# A minibinder against a chemokine-like protein from Tachysurus vachellii

The target is a chemokine interleukin-8-like domain-containing protein from the catfish Tachysurus vachellii, and the sequence used here may be just one domain of it. The site is built mostly from loops, with contributions from a strand and a helix, and it mixes hydrophobic side chains with lysines and an arginine.

Target sequence: MTEGLFIQQPRCKCTKTIPMKFPDHLIVKMEKFQPGPHCKNTEIIATVKLIKLFTRCLNPDDVQVQNALKRRNLV

The starting minibinder, 74 residues long: SSEEEVKEFAEELIEELELLVKIIKKKKMSKKAKLKELKEFFMLVMANVEDNPKLQKKAEKIYKDAYKEIAKES

All structures and binding effects described here are computed, and none has been measured.

The binder's first helix runs along the site, from target Lys16 and Ile18, past Arg56 and Phe54, to the loop carrying Leu50, Ile51 and Lys52. Its second helix meets target Lys21, Phe22 and Leu50. Each mutant is compared with the working design, meaning the best sequence up to that point.

## The first helix and the edges of the site

The model suggests that Glu5Asp greatly impairs recognition of the target. Binder Glu5, early in the first helix, lies against target Lys16 and Ile18 and forms a salt bridge with Arg56. Aspartate keeps the charge but is a methylene shorter, and it pairs with Lys16 while losing Ile18 and Arg56. Reach therefore seems to matter here, and Glu5 stays.

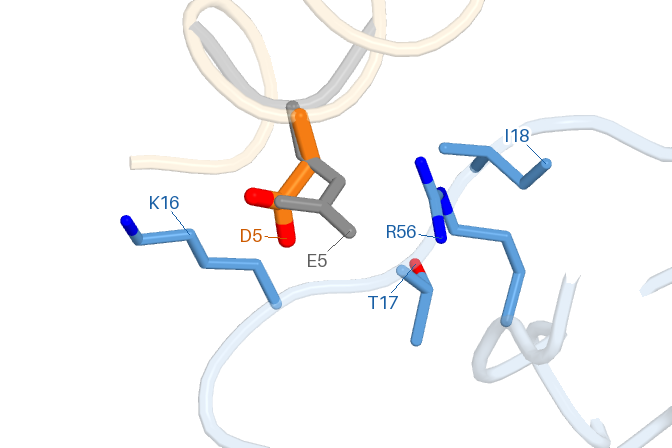
Glu5Asp, with the old side chain in gray, the new one in orange, and target Lys16, Thr17, Ile18 and Arg56 in blue. The close-ups each come from a single predicted structure, whose polar contacts are dashed; the discussion ignores those that don't recur across predictions.

Judged against the working design, Leu19Val makes essentially no difference to predicted binding. Binder Leu19, farther along the same helix, rests against target Ile51, and valine does too. A smaller aliphatic group appears sufficient for this contact, but with nothing gained, leucine is retained.

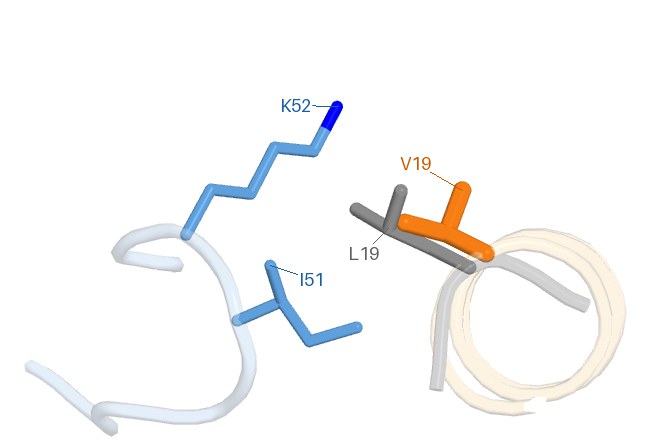
Leu19Val on the binder, beside target Ile51 and Lys52.

With Glu16Met, the binder's modelled hold on the target is looser. Binder Glu16 fits against target Leu50, Ile51, Lys52 and Phe54, and hydrogen bonds to the backbone of Ile51 and Lys52. Methionine touches the same residues without making those bonds. Nearby packing also shifts: binder Leu20 and Phe41 pick up target Ile51, for example, while binder Leu13 loses target Leu50. The new hydrophobic contacts apparently cannot replace a carboxylate anchored to the loop backbone.

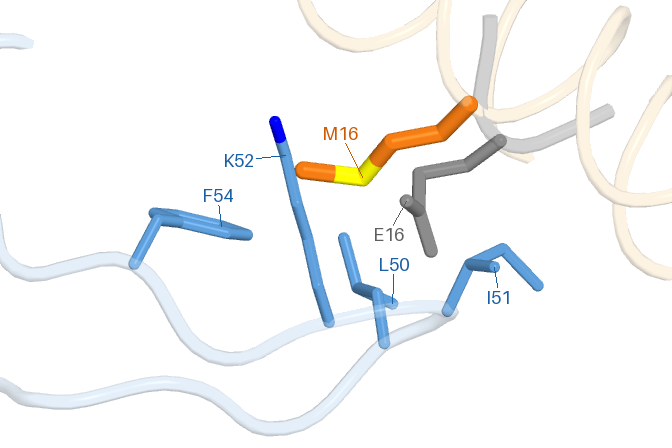
Glu16Met among target Leu50, Ile51, Lys52 and Phe54.

In the model, Glu15Asp probably leaves recognition intact. Binder Glu15 only grazes target Lys52, and aspartate makes no consistent contact with the target. This first-helix position seems to have little to lose, and the working design is unchanged.

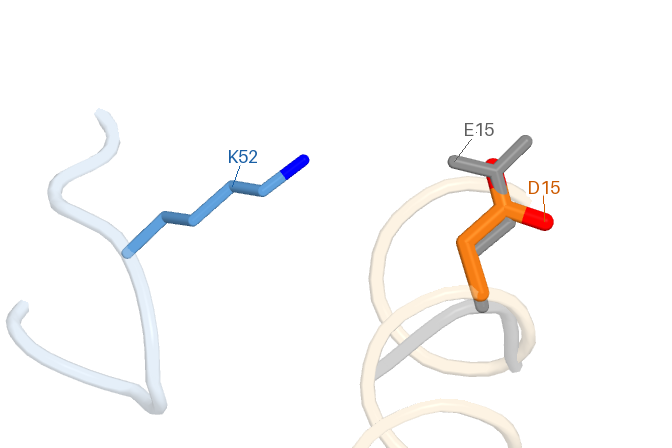
Glu15Asp, shown with target Lys52.

Relative to the working design, Glu50Tyr is predicted to diminish binding. Glu50 sits in a binder loop and forms a salt bridge with target Lys21. The neutral tyrosine gives up that pairing and finds no lasting partner, which suggests that the charge pair is useful even at the rim. Glu50 stays.

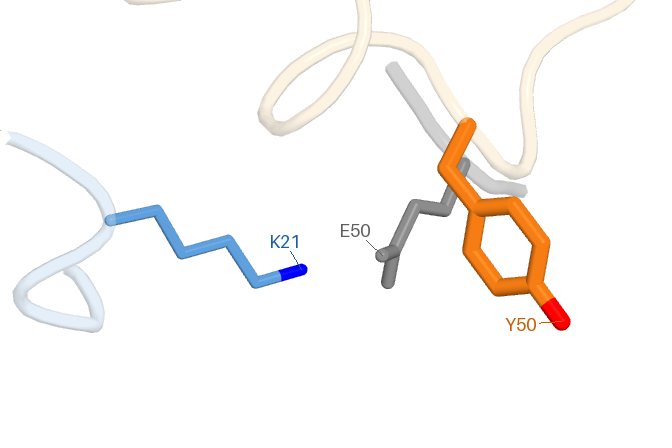
Binder swap Glu50Tyr, shown with target Lys21.

Leu19Phe makes the computed hold much looser. The ring still meets target Ile51, and binder Leu20 now joins it, but binder Ile23 loses Ile51 and binder Glu16 loses target Leu50. Since valine is tolerated here, the likely trouble is that a bulky aromatic group changes how the target loop seats against the helix.

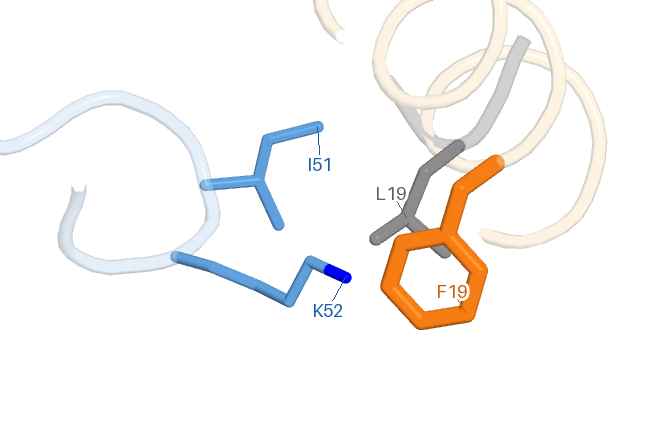
Leu19Phe next to target Ile51 and Lys52.

## The hydrophobic centre and target Arg56

According to the model, Phe9Tyr is likely to impair recognition severely. Binder Phe9 projects from the first helix into a cluster of target Ile18, Phe22 and Arg56. The tyrosine mutant cannot be placed reliably on the target, so its contacts are unknown. One plausible reading is that the site suits a plain phenyl ring and offers the added hydroxyl neither room nor a partner.

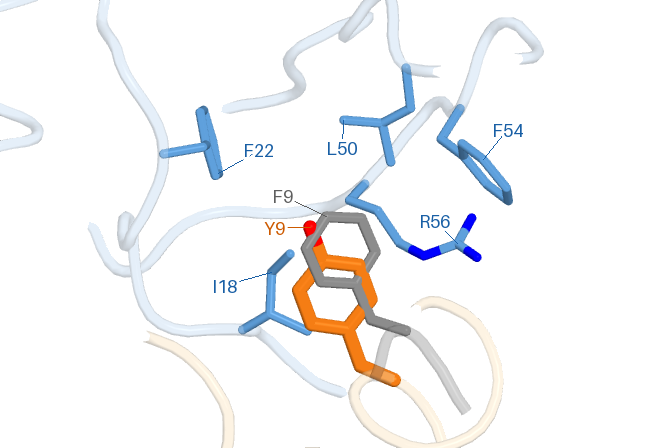
Phe9Tyr with target Ile18, Phe22, Leu50, Phe54 and Arg56.

Set against the working design, Glu16Tyr gives far weaker predicted binding. Here too there is no trustworthy bound arrangement to inspect. Tyrosine, like methionine, removes the carboxylate that bonds to the backbone of target Ile51 and Lys52, and its large ring may be harder still to accommodate. Both swaps argue for keeping glutamate.

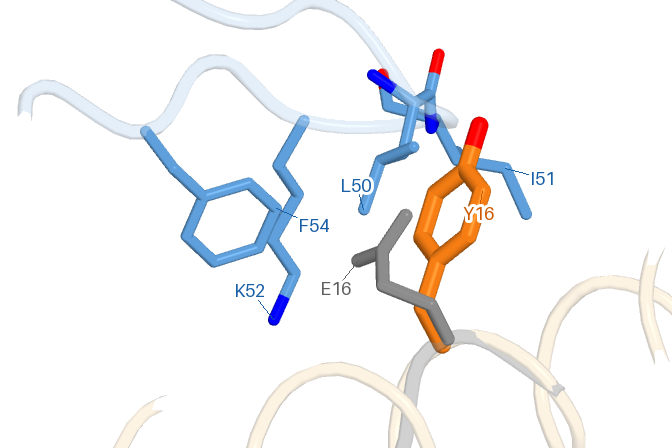
Glu16Tyr laid onto the earlier design's pose, with target Leu50, Ile51, Lys52 and Phe54.

After Glu12Ser, the expected hold is neither appreciably tighter nor looser. Binder Glu12, midway along the first helix, leans on target Phe54 and forms a salt bridge with Arg56. Serine keeps the Phe54 contact and drops the bridge, so the bridge as glutamate makes it seems to bring little net benefit. The swap is not carried forward.

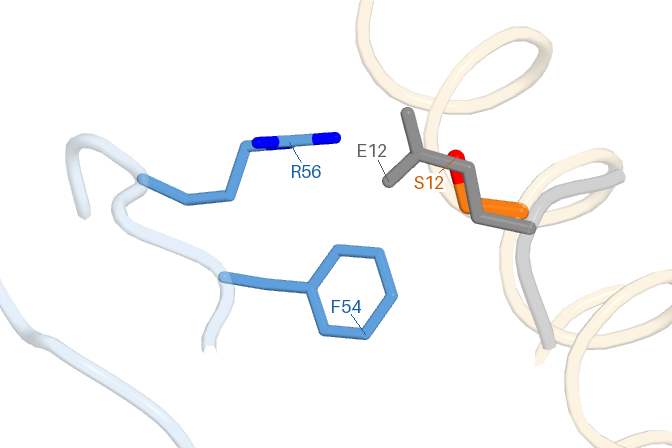
Glu12Ser beside target Phe54 and Arg56.

The prediction for Leu13Phe is badly impaired recognition. Leucine and phenylalanine both contact target Leu50 from this first-helix position, but with the ring present, neighbouring binder Glu12 loses its salt bridge to target Arg56. Given the serine result, that loss alone hardly explains so large a drop. Crowding is possible, although the contacts do not establish it.

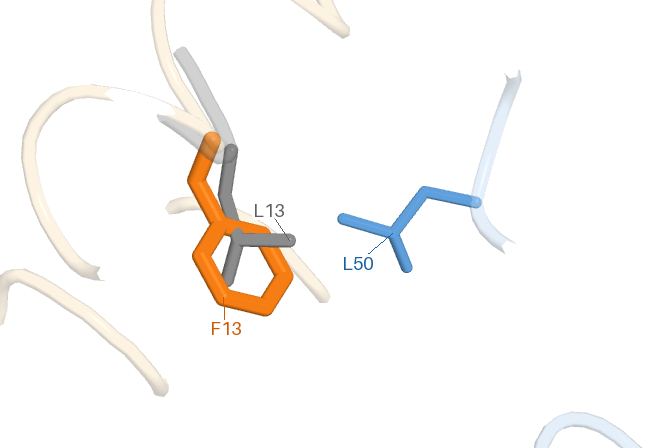
Leu13Phe against target Leu50.

Compared with the working design, Glu12Arg lowers predicted binding. Arginine keeps the contact with target Phe54, but it replaces the salt bridge with a positive charge near target Arg56. Farther along, binder Leu20 takes over from Ile23 against target Ile51. Because neutral serine is tolerated, repulsion or bulk is a likelier cause than the missing bridge.

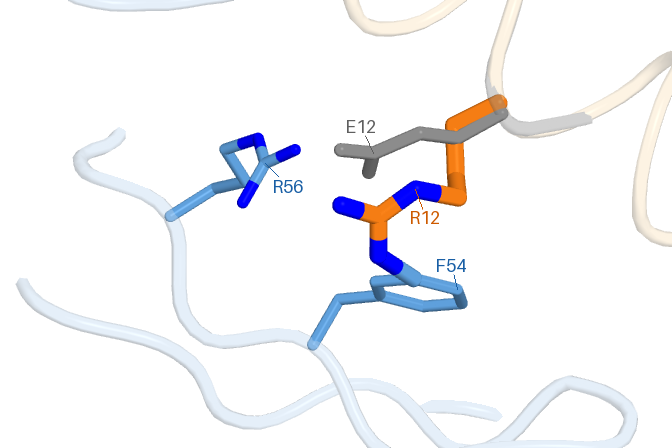
Glu12Arg with target Phe54 and Arg56.

The charge reversal Glu5Lys loosens the modelled hold. Lysine touches only target Lys16, giving up Ile18 and the Arg56 salt bridge, and binder Ser2 loses its hydrogen bond to the backbone of target Thr17. Aspartate at this position also loses Ile18 and Arg56, so glutamate's combination of length and charge is probably what counts. The contacts do not explain why aspartate fares worse than lysine.

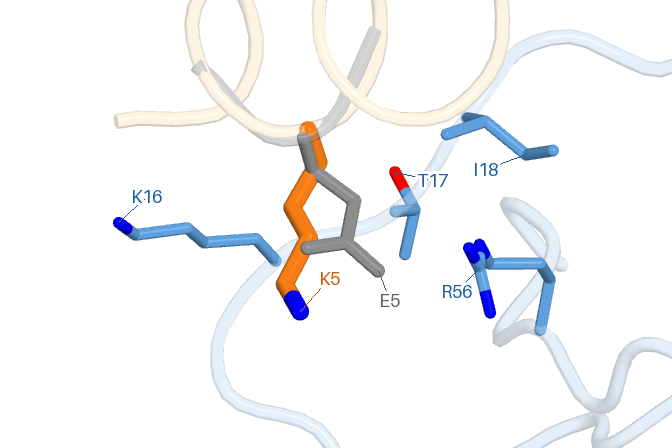
Glu5Lys with target Lys16, Thr17, Ile18 and Arg56.

Per the model, Glu12Asp probably enhances recognition of the target. Aspartate touches target Phe54 and forms a salt bridge with Arg56 just as glutamate does, so the contacts alone do not account for the gain. The shorter side chain may present its carboxylate at a better angle, or lose less freedom on binding. This mutant becomes the working design.

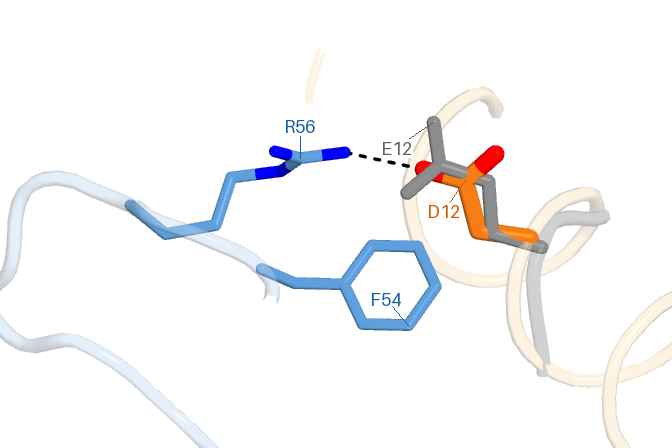
Glu12Asp alongside target Phe54 and Arg56.

Against this new working design, Asp12Ala sharply diminishes computed binding. Alanine still touches target Phe54 but cannot pair with Arg56, consistent with aspartate making a worthwhile bridge. Serine also lacks the bridge, though it was compared with the less favored glutamate, and its hydroxyl may suit these charged surroundings better than a bare methyl does. Asp12 stays.

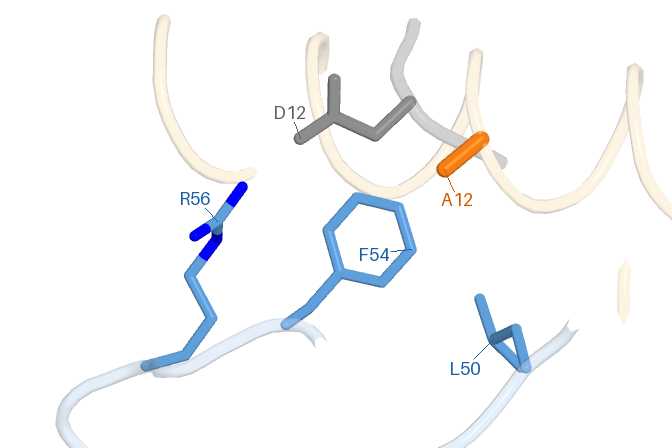
Asp12Ala, shown with target Phe54 and Arg56.

## The second helix and the binder's amino terminus

With Leu44Tyr, the predicted hold is far looser. Leu44, on the binder's second helix, sits against target Phe22, the same ring that binder Phe9 contacts. Tyrosine leaves Phe22 and lies against target Pro23 and Leu26 instead. It may be too large for leucine's place, and its new partners seem a poor exchange.

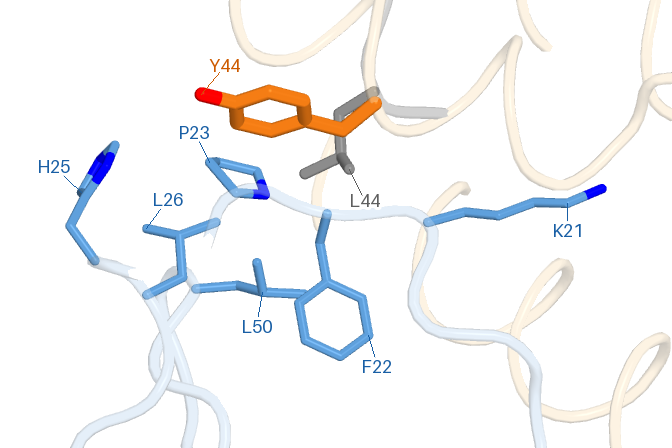
Leu44Tyr with target Lys21, Phe22, Pro23, His25, Leu26 and Leu50.

The model indicates that Ser1Pro probably impairs recognition. Binder Ser1, just ahead of the first helix, merely brushes target Lys16. Proline gains a contact with target Pro19, but binder Glu5 loses its salt bridge to target Arg56 and binder Val6 comes away from target Ile18. The start of the helix appears to shift at the expense of more useful interactions, and Ser1 is retained.

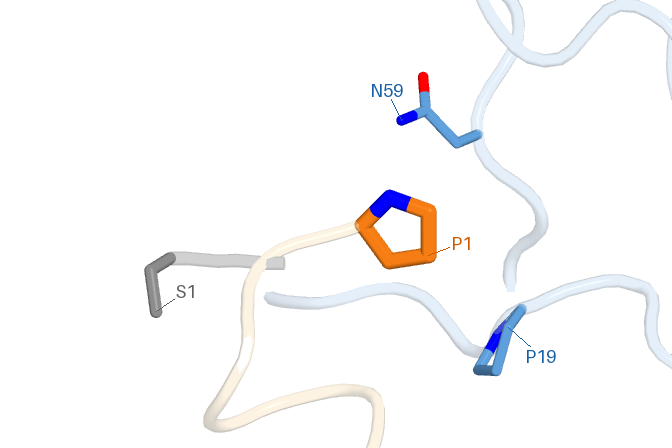
Ser1Pro, with the old binder laid onto the new pose and target Pro19 and Asn59 drawn.

Next to the working design, Phe9Leu is expected to bind much more weakly. No dependable pose emerges, so what becomes of the contacts with target Ile18, Phe22 and Arg56 is unclear. Leucine is hydrophobic but smaller, and it lacks a flat aromatic face. Together with the tyrosine result, this points to a need for phenylalanine's particular size and shape.

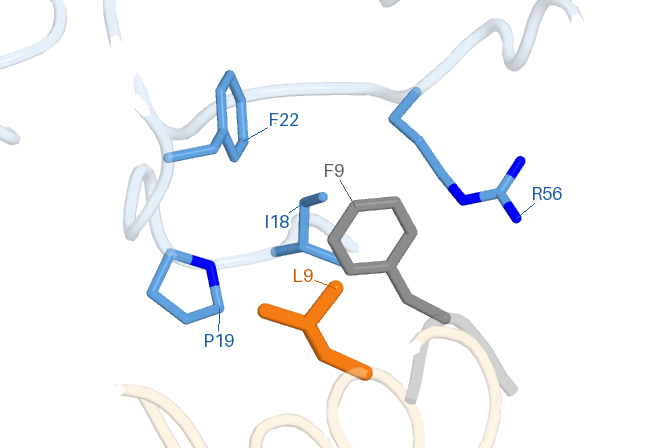
Phe9Leu with target Ile18, Pro19, Phe22 and Arg56.

Ser2Asn tightens the binder's computed hold. Binder Ser2 hydrogen bonds to the backbone of target Thr17 in the starting complex, but in the Asp12 working design it only skims Lys16 and Thr17. Asparagine restores that bond, plausibly because its amide reaches farther than serine's hydroxyl. The swap is carried forward.

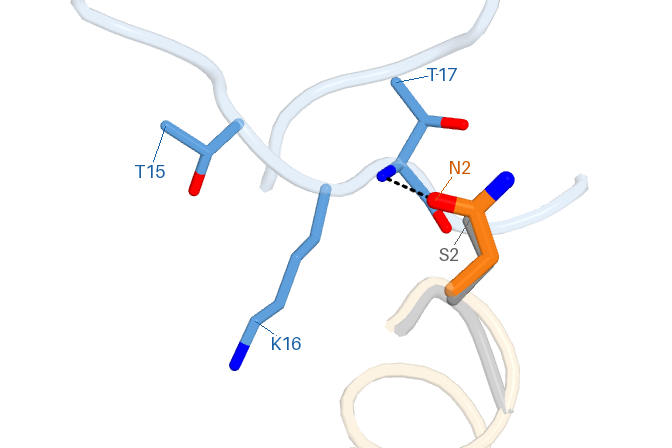
Ser2Asn near target Thr15, Lys16 and Thr17.

## The whole interface

The best design overall is Ser2Asn + Glu12Asp. It is predicted to bind better than the starting design, and its interface is modelled with confidence.

Final sequence: SNEEEVKEFAEDLIEELELLVKIIKKKKMSKKAKLKELKEFFMLVMANVEDNPKLQKKAEKIYKDAYKEIAKES

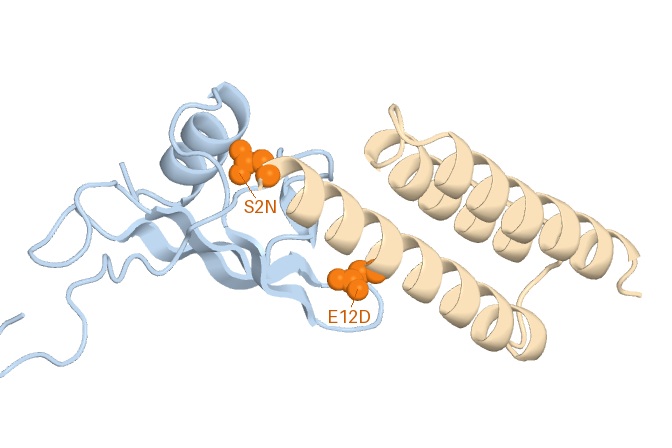
The final complex, with the target in pale blue, the binder in pale orange, and the side chains changed by Ser2Asn + Glu12Asp as orange spheres.

The predictions favor a closely fitted hydrophobic core. Binder Phe9 belongs among target Ile18, Phe22 and Arg56, with binder Leu44 against target Phe22 and binder Leu13 against target Leu50. A modest aliphatic side chain, leucine or valine, suits binder position 19 beside target Ile51. Binder Val6, Ile23 and Phe41 extend this surface, and binder Asn48 bonds to the backbone of target Lys21, but these positions are untested.

Around that core, the predictions favor polar groups of the appropriate length. Target Arg56 is best met by glutamate at binder position 5 and aspartate at 12. Binder Glu16 holds the backbone of target Ile51 and Lys52, and in the final model it also forms a salt bridge with Lys52. At the rim, binder Glu50 pairs with target Lys21 and binder Asn2 reaches the backbone of target Thr17, while binder position 15 accepts either acid.

The changes to avoid in the binder, on these predictions, are aromatic rings in place of the leucines at 13, 19 and 44, positive charge at 5 or 12, a shorter acid at 5, alanine at 12, loss of the carboxylate at 16 or 50, proline at the amino terminus, and even conservative replacements of Phe9.